Substitutions in a minibinder against a Chloroflexota transcriptional repressor

Target, a transcriptional repressor from Chloroflexota (possibly a single domain of it): MSGHGAIMESLREVGYRLTPQRMLIVSIIHGAEEHMSAEAIHEQVVKQYPYVDISTVYRTLQILKKLRLASETDLGGGRVVYELTQEVRHHHLVCRQCGHTFPMDDELMEPLRARLLEKHGFQADMEHFAIFGVCQRCAAKKS

Starting binder, 64 residues: SRDRILDILREFYREILALSPDEEDDREFHAVLNGSDEERAAYLRLMAEFLREFQPDLYRRLFN

Backbone model:
């Protein structure tokens, strides 16, 4: 069973309806090597099946997010992106001056996760975290 | 033919979609049934791909 097939089976096991449109949406996301916005997903979907409304894409993404099969990351400025959940968590650094984003390994967040558990007994759910700041390029400028 | 396509789509609904009713999914499906010949044909192609992967016995019944 392919990776998208496993996701579709997980949807069935918890009682969500499997539909041809949902299969297509999941396969688009599965085939992507990076995160996609709902709009980008919809654009790819309509190339194969033009009669899907973007609301169907959003509903599918919300189901996947609820089941922790997909992660939603707010990159700021109205940019919300989705990717299928992986064992390796992905975090983003976002420059508030130029808007550049780049990935950050989950390993850098591990000390924070451990400290939250140690100091507060809090099991932090840090699957996709955005950290806002100023990138090296912008910091080198006097602005 | 149109009649055959409609019969296939109705059987798909009964066998697959009706088992887990959802108001928005039902609305989307009925829009296909009431849509153009072009829209129904496009849906049928996607449905066939779906059935081949997840319900191969039903695929064989509907397309053979």
């Amino acid at each position: 069973m392919s990776g998208h097939g496993a996701i579709m089976e997980s949807l069935r096991e918890v009682g969500y309806r499997l539909t041809p449109q949902r299969m297509l949406i999941v396969s688009i996301i599965h085939g992507a090597e990076e995160h996609m916005s709902a709009e980008a997903i919809h654009e790819q979907v309509v190339k194969q099946y033009p009669y899907v409304d973007i609301s169907t894409v959003y509903r599918t993404l919300q189901i996947l997010k609820k089941l922790r099969l997909a992660s939603e990351t707010d990159l700021g400025g109205g940019r919300v992106v989705y990717e299928l959940t992986q064992e390796v968590r992905h975090h983003h650094l976002v420059c508030r001056q130029c808007g550049h984003t780049f990935p950050m390994d989950d390993e850098l967040m591990e000390p924070l996760r451990a400290r939250l558990l140690e100091k507060h007994g809090f099991q932090a759910d840090m699957e996709h975290f955005a950290i806002f700041g100023v990138c090296q390029r912008c910091a080198a400028k006097k602005s | 033919s149109r009649d055959r396509i409609l019969d296939i789509l109705r059987e798909f609904y009964r066998e697959i979609l009706a088992l887990s009713p959802d108001e928005e999914d039902d609305r989307e499906f009925h829009a296909v049934l009431n849509g153009s010949d072009e829209e129904r044909a496009a849906y049928l192609r996607l449905m066939a791909e779906f059935l081949r992967e997840f319900q191969p016995d039903l695929y064989r019944r509907l397309f053979n």

The site centred on the target's helix from Pro20 to Leu24 and the preceding loop, Gly15 to Thr19. Around these lay His4, Gly5 and Met8 in the N-terminal helix, Tyr49 and Tyr51 in another loop, and Thr56 and Arg59 in a later helix. The binder met this surface with three helices and a loop. All structures and effects on binding were computed, and none was measured.

Each mutant was made from the best design so far and compared with it, and a substitution was kept only where stated.

The first mutant had methionine in place of Glu49, a residue of the binder's third helix that only grazed the target's Met23. The predicted effect was negative. Methionine found no stable contact, and the binder's Phe50 slid from the target's Leu18, Thr19 and Pro20 toward Leu24 and Ser27, which may account for the loss.

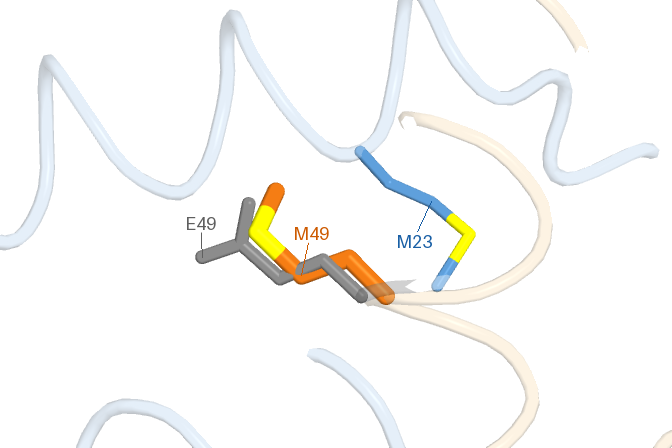
Methionine (orange) in place of Glu49 (gray), with the target's Met23 (blue). Here and below, any dashes link polar atoms that lie close in one sampled model; some don't hold up in repeat predictions, and the text doesn't count them.

Glutamine was then put in place of the same Glu49, at the edge of the target's Met23. The predicted effect was neutral. Glutamine brushed Met23 just as glutamate had, suggesting that the charge mattered little here.

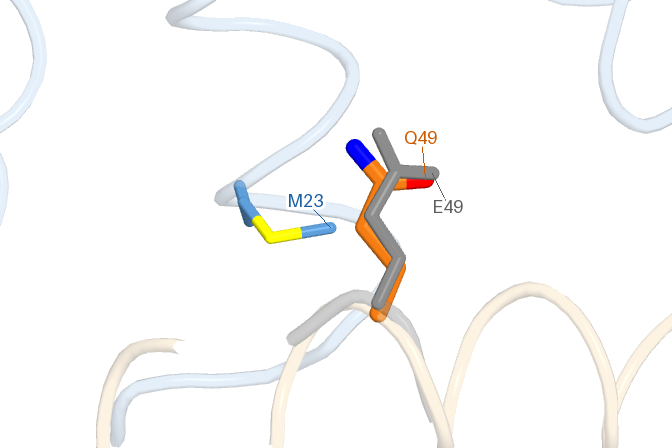
Glutamine in place of Glu49, with the target's Met23.

Leucine went in place of Tyr43, which packed from the third helix against the target's Pro20 and Tyr49. This had a strongly negative predicted effect. Leucine reached both residues, but the binder's Phe50 again left Leu18, Thr19 and Pro20. The larger aromatic ring probably helped seat the helix.

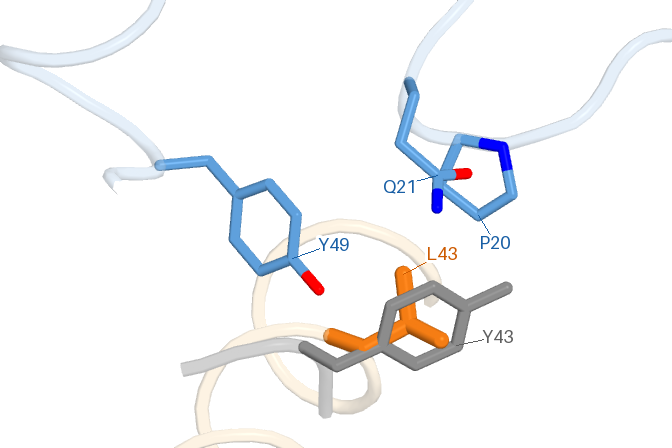
Leucine in place of Tyr43, with the target's Pro20, Gln21 and Tyr49.

Next came glutamate in place of Phe50, whose ring lay against the target's Leu18, Thr19, Pro20 and Met23. The predicted effect was strongly negative. Of those partners glutamate kept only Met23, and it hydrogen-bonded to the target's Ser27. A carboxylate is costly to strip of water and was probably a poor match for this largely nonpolar patch.

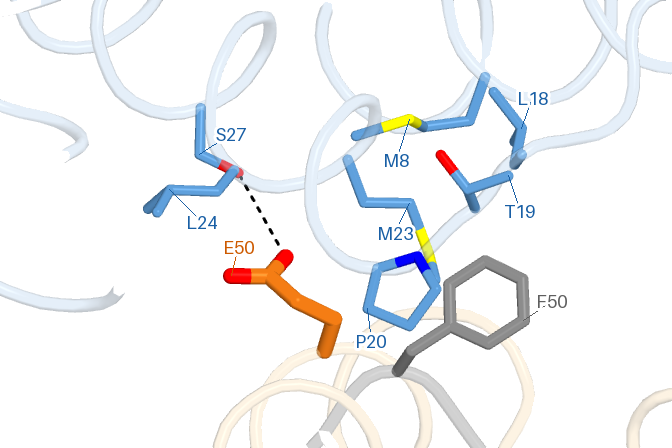
Glutamate in place of Phe50, with the target's Leu18, Thr19, Pro20, Met23 and Ser27.

Aspartate in place of Phe50 put a shorter acid at that same patch. Here too the predicted effect was strongly negative. The binder could not be placed reliably, so no contacts could be read, though losing the ring and adding a charge was again a plausible cause.

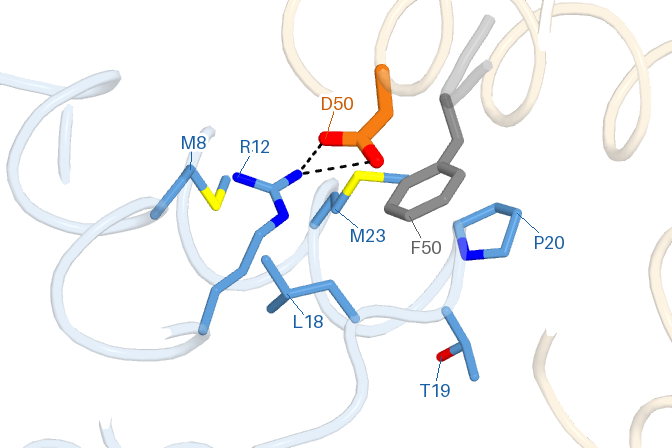
Aspartate in place of Phe50, with the target's Leu18, Thr19, Pro20 and Met23.

Another mutant carried methionine in place of Ile8, a first-helix residue with no lasting contact to the target. The predicted effect was positive, and this became the best design so far. Methionine made no stable contact either, and the binder's Met47 came away from the target's Pro20. The contacts did not explain the gain, which might reflect packing within the binder.

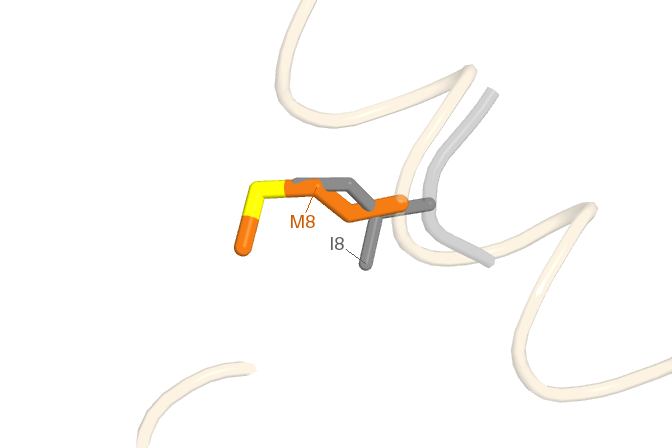
Methionine in place of the binder's Ile8, with no target residue near enough to draw.

With that substitution retained, methionine was tried in place of Phe50, still lying on the target's Leu18, Thr19, Pro20 and Met23. The predicted effect was negative. Methionine held Pro20 and Met23 and reached Leu24, but missed Leu18 and Thr19. A flexible nonpolar chain apparently could not cover the same surface as a flat ring.

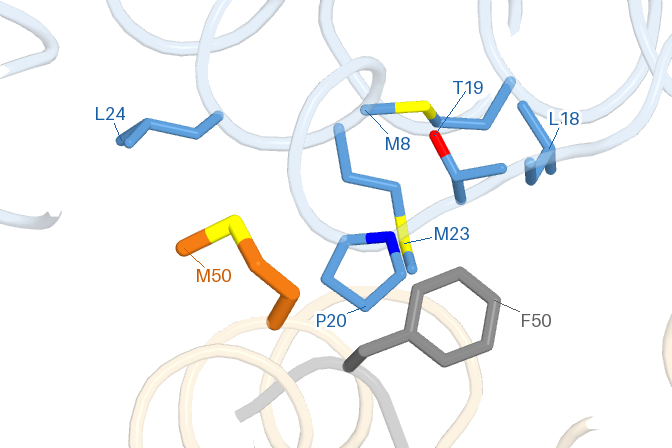
Methionine in place of Phe50, with the target's Leu18, Thr19, Pro20, Met23 and Leu24.

In the second helix, isoleucine went in place of Val32, which lightly touched the target's Tyr49. The prediction was essentially unchanged. Isoleucine skimmed the target's Gln21 as well as Tyr49, probably too lightly for its extra carbon to matter.

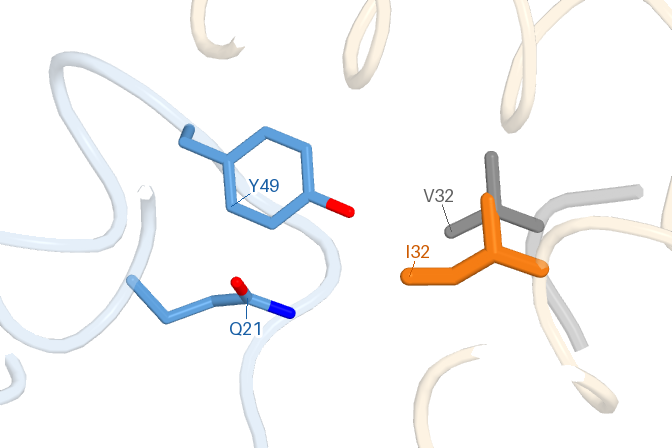
Isoleucine in place of Val32, with the target's Gln21 and Tyr49.

Isoleucine was also put in place of Glu49, on the fringe of the target's Met23. Its predicted effect was neutral. It did pack against Met23, but extra nonpolar contact at this margin seemed to be worth little.

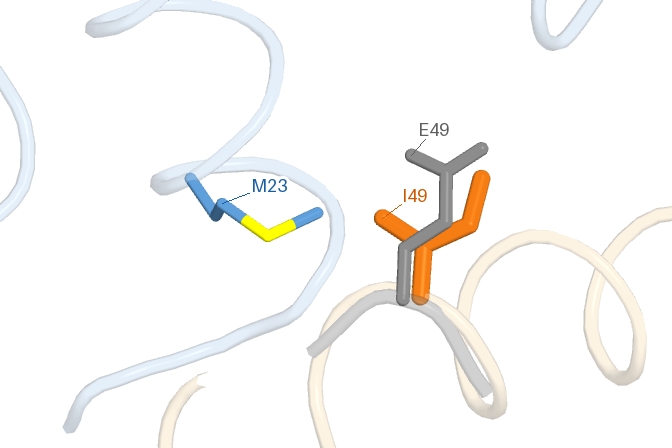
Isoleucine in place of Glu49, with the target's Met23.

The next substitution was methionine in place of Phe12, which reached from the first helix to the target's Pro20. A strongly negative predicted effect followed. Methionine lost that contact, and the binder's Phe50 shifted from Leu18, Thr19 and Pro20 to Leu24. Aromatic rings stack well on proline, and this one may also have steadied Phe50.

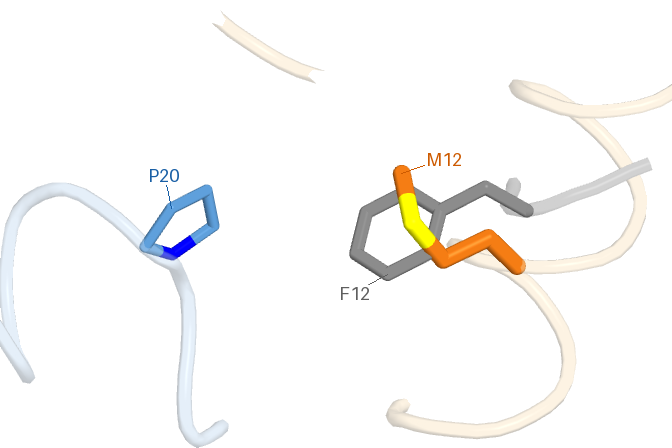
Methionine in place of Phe12, with the target's Pro20.

Aspartate went in place of Ala18, a first-helix residue that made no regular contact with the target. The predicted effect was negative. Aspartate made none either, leaving the contacts uninformative. It favors helices less than alanine does, so it may have weakened the binder's fold.

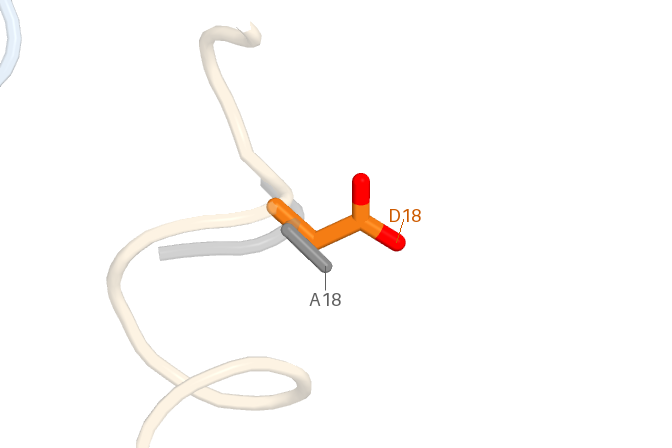
Aspartate in place of the binder's Ala18, with no target residue near enough to draw.

In the third helix, methionine was put in place of Glu38, which just reached the target's Tyr51. The predicted effect was negligible. Methionine touched Tyr51 no more firmly, so the position was probably too peripheral for its chemistry to count.

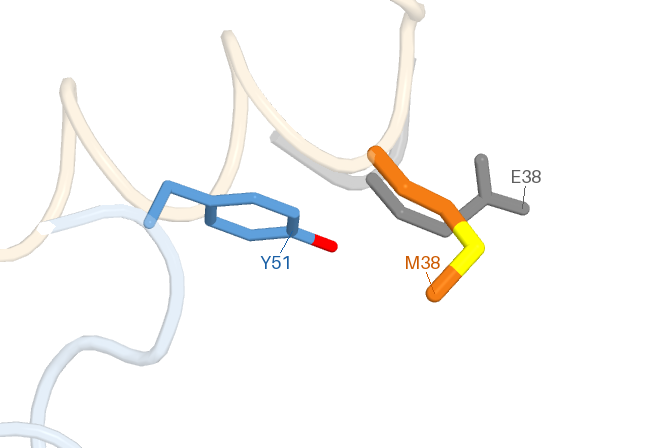
Methionine in place of Glu38, with the target's Tyr51.

Further along that helix, leucine went in place of Phe54, which rested on the target's Gly5, Met8 and Met23. The predicted effect was neutral. Leucine gave up Gly5 but kept both methionines. Elsewhere the binder gained packing on Thr19, Gln21 and Met23, while its Glu53 lost a hydrogen bond to the target's His4. A bulky nonpolar side chain appeared sufficient here.

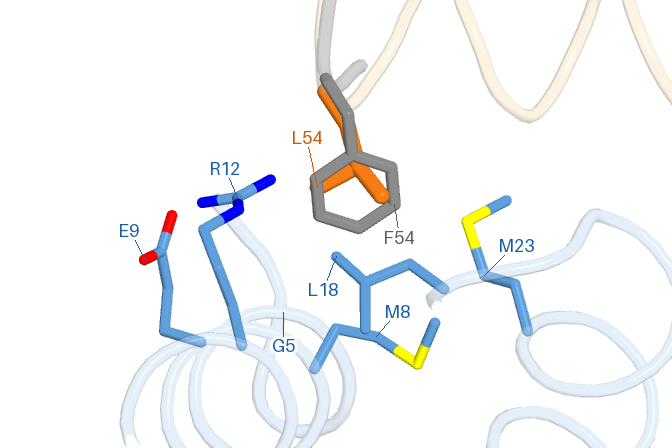
Leucine in place of Phe54, with the target's Gly5, Met8 and Met23.

Leucine was likewise tried in place of Phe50, the ring covering the target's Leu18, Thr19, Pro20 and Met23. The predicted effect was strongly negative. Leucine packed on Pro20, Met23 and Leu24, and the binder's Glu53 lost its hydrogen bonds to the target's Ser2 and His4. Every replacement that could be placed had missed Leu18 and Thr19, suggesting that the ring's shape mattered as well as its hydrophobicity.

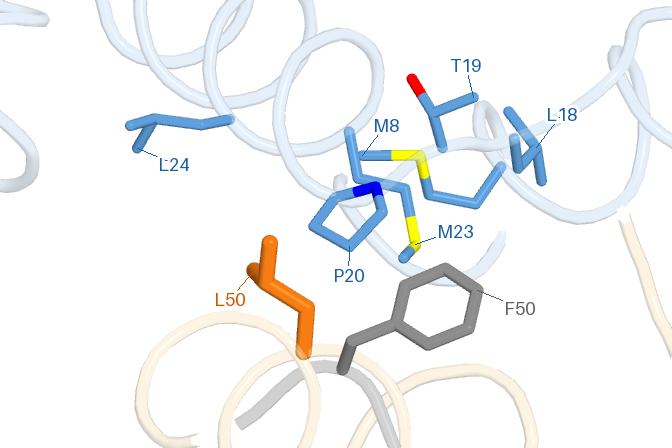
Leucine in place of Phe50, with the target's Leu18, Thr19, Pro20, Met23 and Leu24.

Another mutant had leucine in place of Phe12, the first helix's contact with the target's Pro20. Its predicted effect was strongly negative. Like methionine, leucine failed to hold Pro20, and the binder's Phe50 moved toward Leu24. The binder's Met47 closed onto Pro20 and Met23, but apparently could not stand in for the ring.

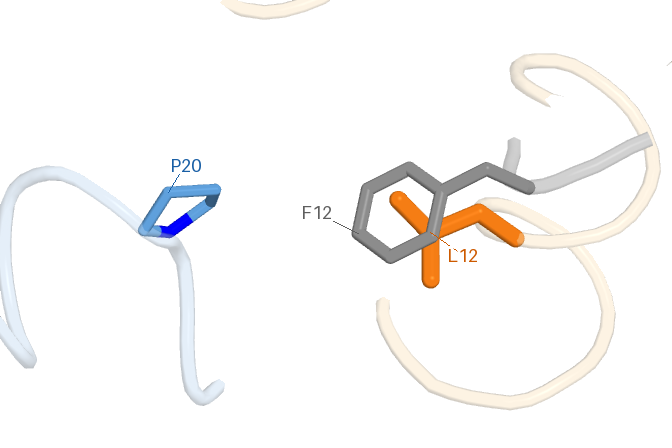
Leucine in place of Phe12, with the target's Pro20.

In the loop after the first helix, valine went in place of Ser20, which packed on the target's Arg17 and made a backbone hydrogen bond to it. The predicted effect was positive, making this the best design so far. Valine preserved both interactions and added packing on the target's Tyr16. The binder's Leu17 reached Thr19, and its Asp22 packed on Arg17 and took over from Asp25 the salt bridge to the target's Arg22. Valine's branched, nonpolar side chain probably suited the tyrosine and helped settle the loop.

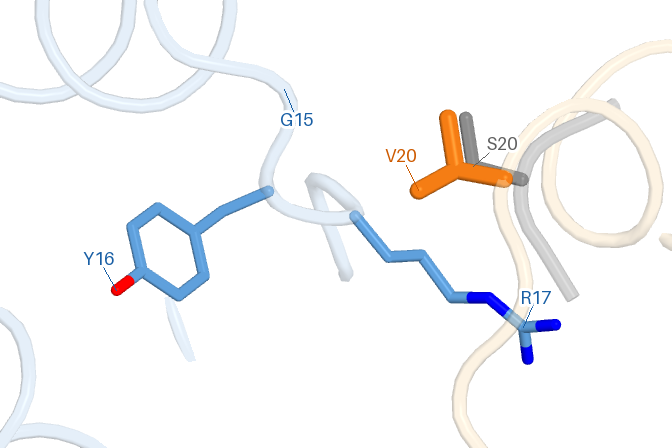
Valine in place of Ser20, with the target's Gly15, Tyr16 and Arg17.

With Val20 carried forward, tyrosine was put in place of Asp22, the loop residue now touching the target's Arg17 and paired with its Arg22. The predicted effect was strongly negative. Tyrosine packed on Tyr16 and Arg22, but the binder's Val20 lost Tyr16 and its Leu17 let go of Arg17. Salt bridges returned from the binder's Glu24 to Arg59 and from Asp25 to Arg22, without making up the loss. The bulky, uncharged ring probably disturbed the fit between the loops.

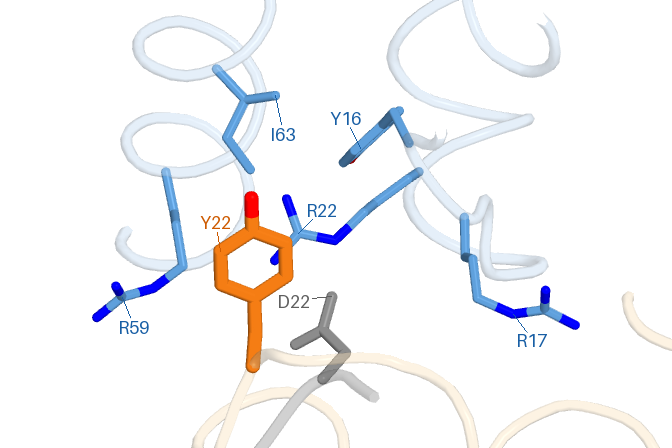
Tyrosine in place of Asp22, with the target's Tyr16, Arg17 and Arg22.

Isoleucine in place of Glu49, which still only grazed the target's Met23, was tried again in the design containing Val20. This time the predicted effect was negative. Isoleucine made no stable contact. The binder's Leu17 lost Arg17 and Thr19, while its Tyr13 and Ile16 moved onto Arg17 and Val20 formed a backbone hydrogen bond with the target's Gly15. Why that distant region shifted was unclear, but a substitution neutral in one background had proved unfavorable in another.

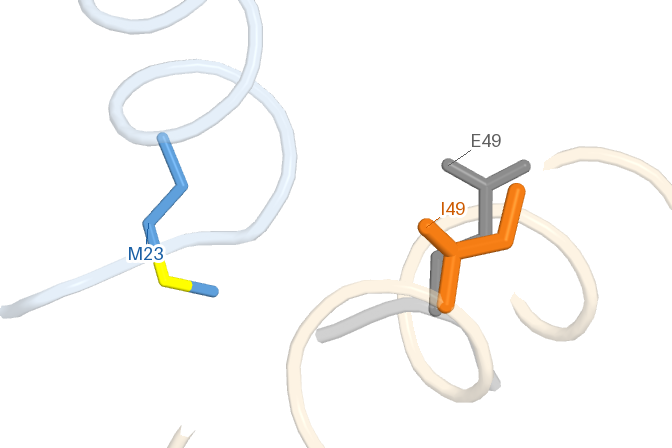
Isoleucine in place of Glu49 in the Val20 design, with the target's Met23.

The best design overall had methionine in place of Ile8 and valine in place of Ser20. Its predicted binding was far better than that of the starting binder, and its interface was modelled with confidence.

Final binder: SRDRILDMLREFYREILALVPDEEDDREFHAVLNGSDEERAAYLRLMAEFLREFQPDLYRRLFN

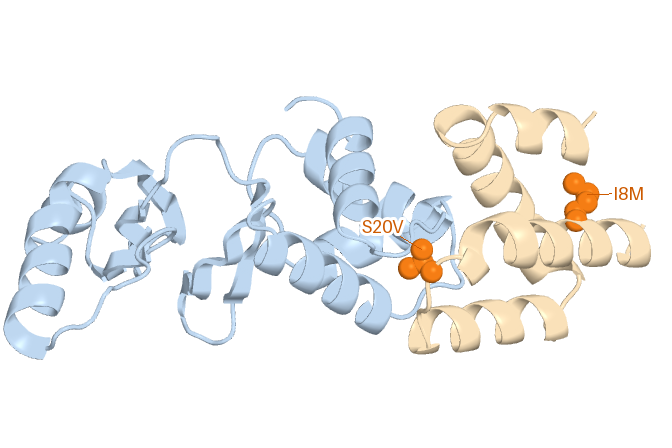
The final complex, with the target in pale blue, the binder in pale orange and the side chains that differ from the start as orange spheres.

The predictions favored aromatic rings around the target's Pro20, supplied by the binder's Phe12, Tyr43 and Phe50, with Phe50 also covering Leu18, Thr19 and Met23. Every replacement tried at these positions was unfavorable, whether aliphatic or, at position 50, acidic. Position 54, over the target's Met8 and Met23, accepted leucine as well as phenylalanine. The binder's Glu39, Ala42 and Leu46 completed the packing on the target's Leu24, Tyr49 and Tyr51, and its Glu28 hydrogen-bonded to Gln21 and Thr56, though none was varied.

Along the target's Tyr16, Arg17 and Arg22, the predictions favored valine at binder position 20, backbone hydrogen bonds from positions 17 and 20, and aspartate over bulky tyrosine at 22, with the untested Asp25 and Asp26 pairing with Arg17. Away from the interface they preferred methionine at binder position 8 and disfavored aspartate at 18. Nonpolar substitutions at the marginal positions 32, 38 and 49 offered no predicted gain, and at 49 they could carry a cost.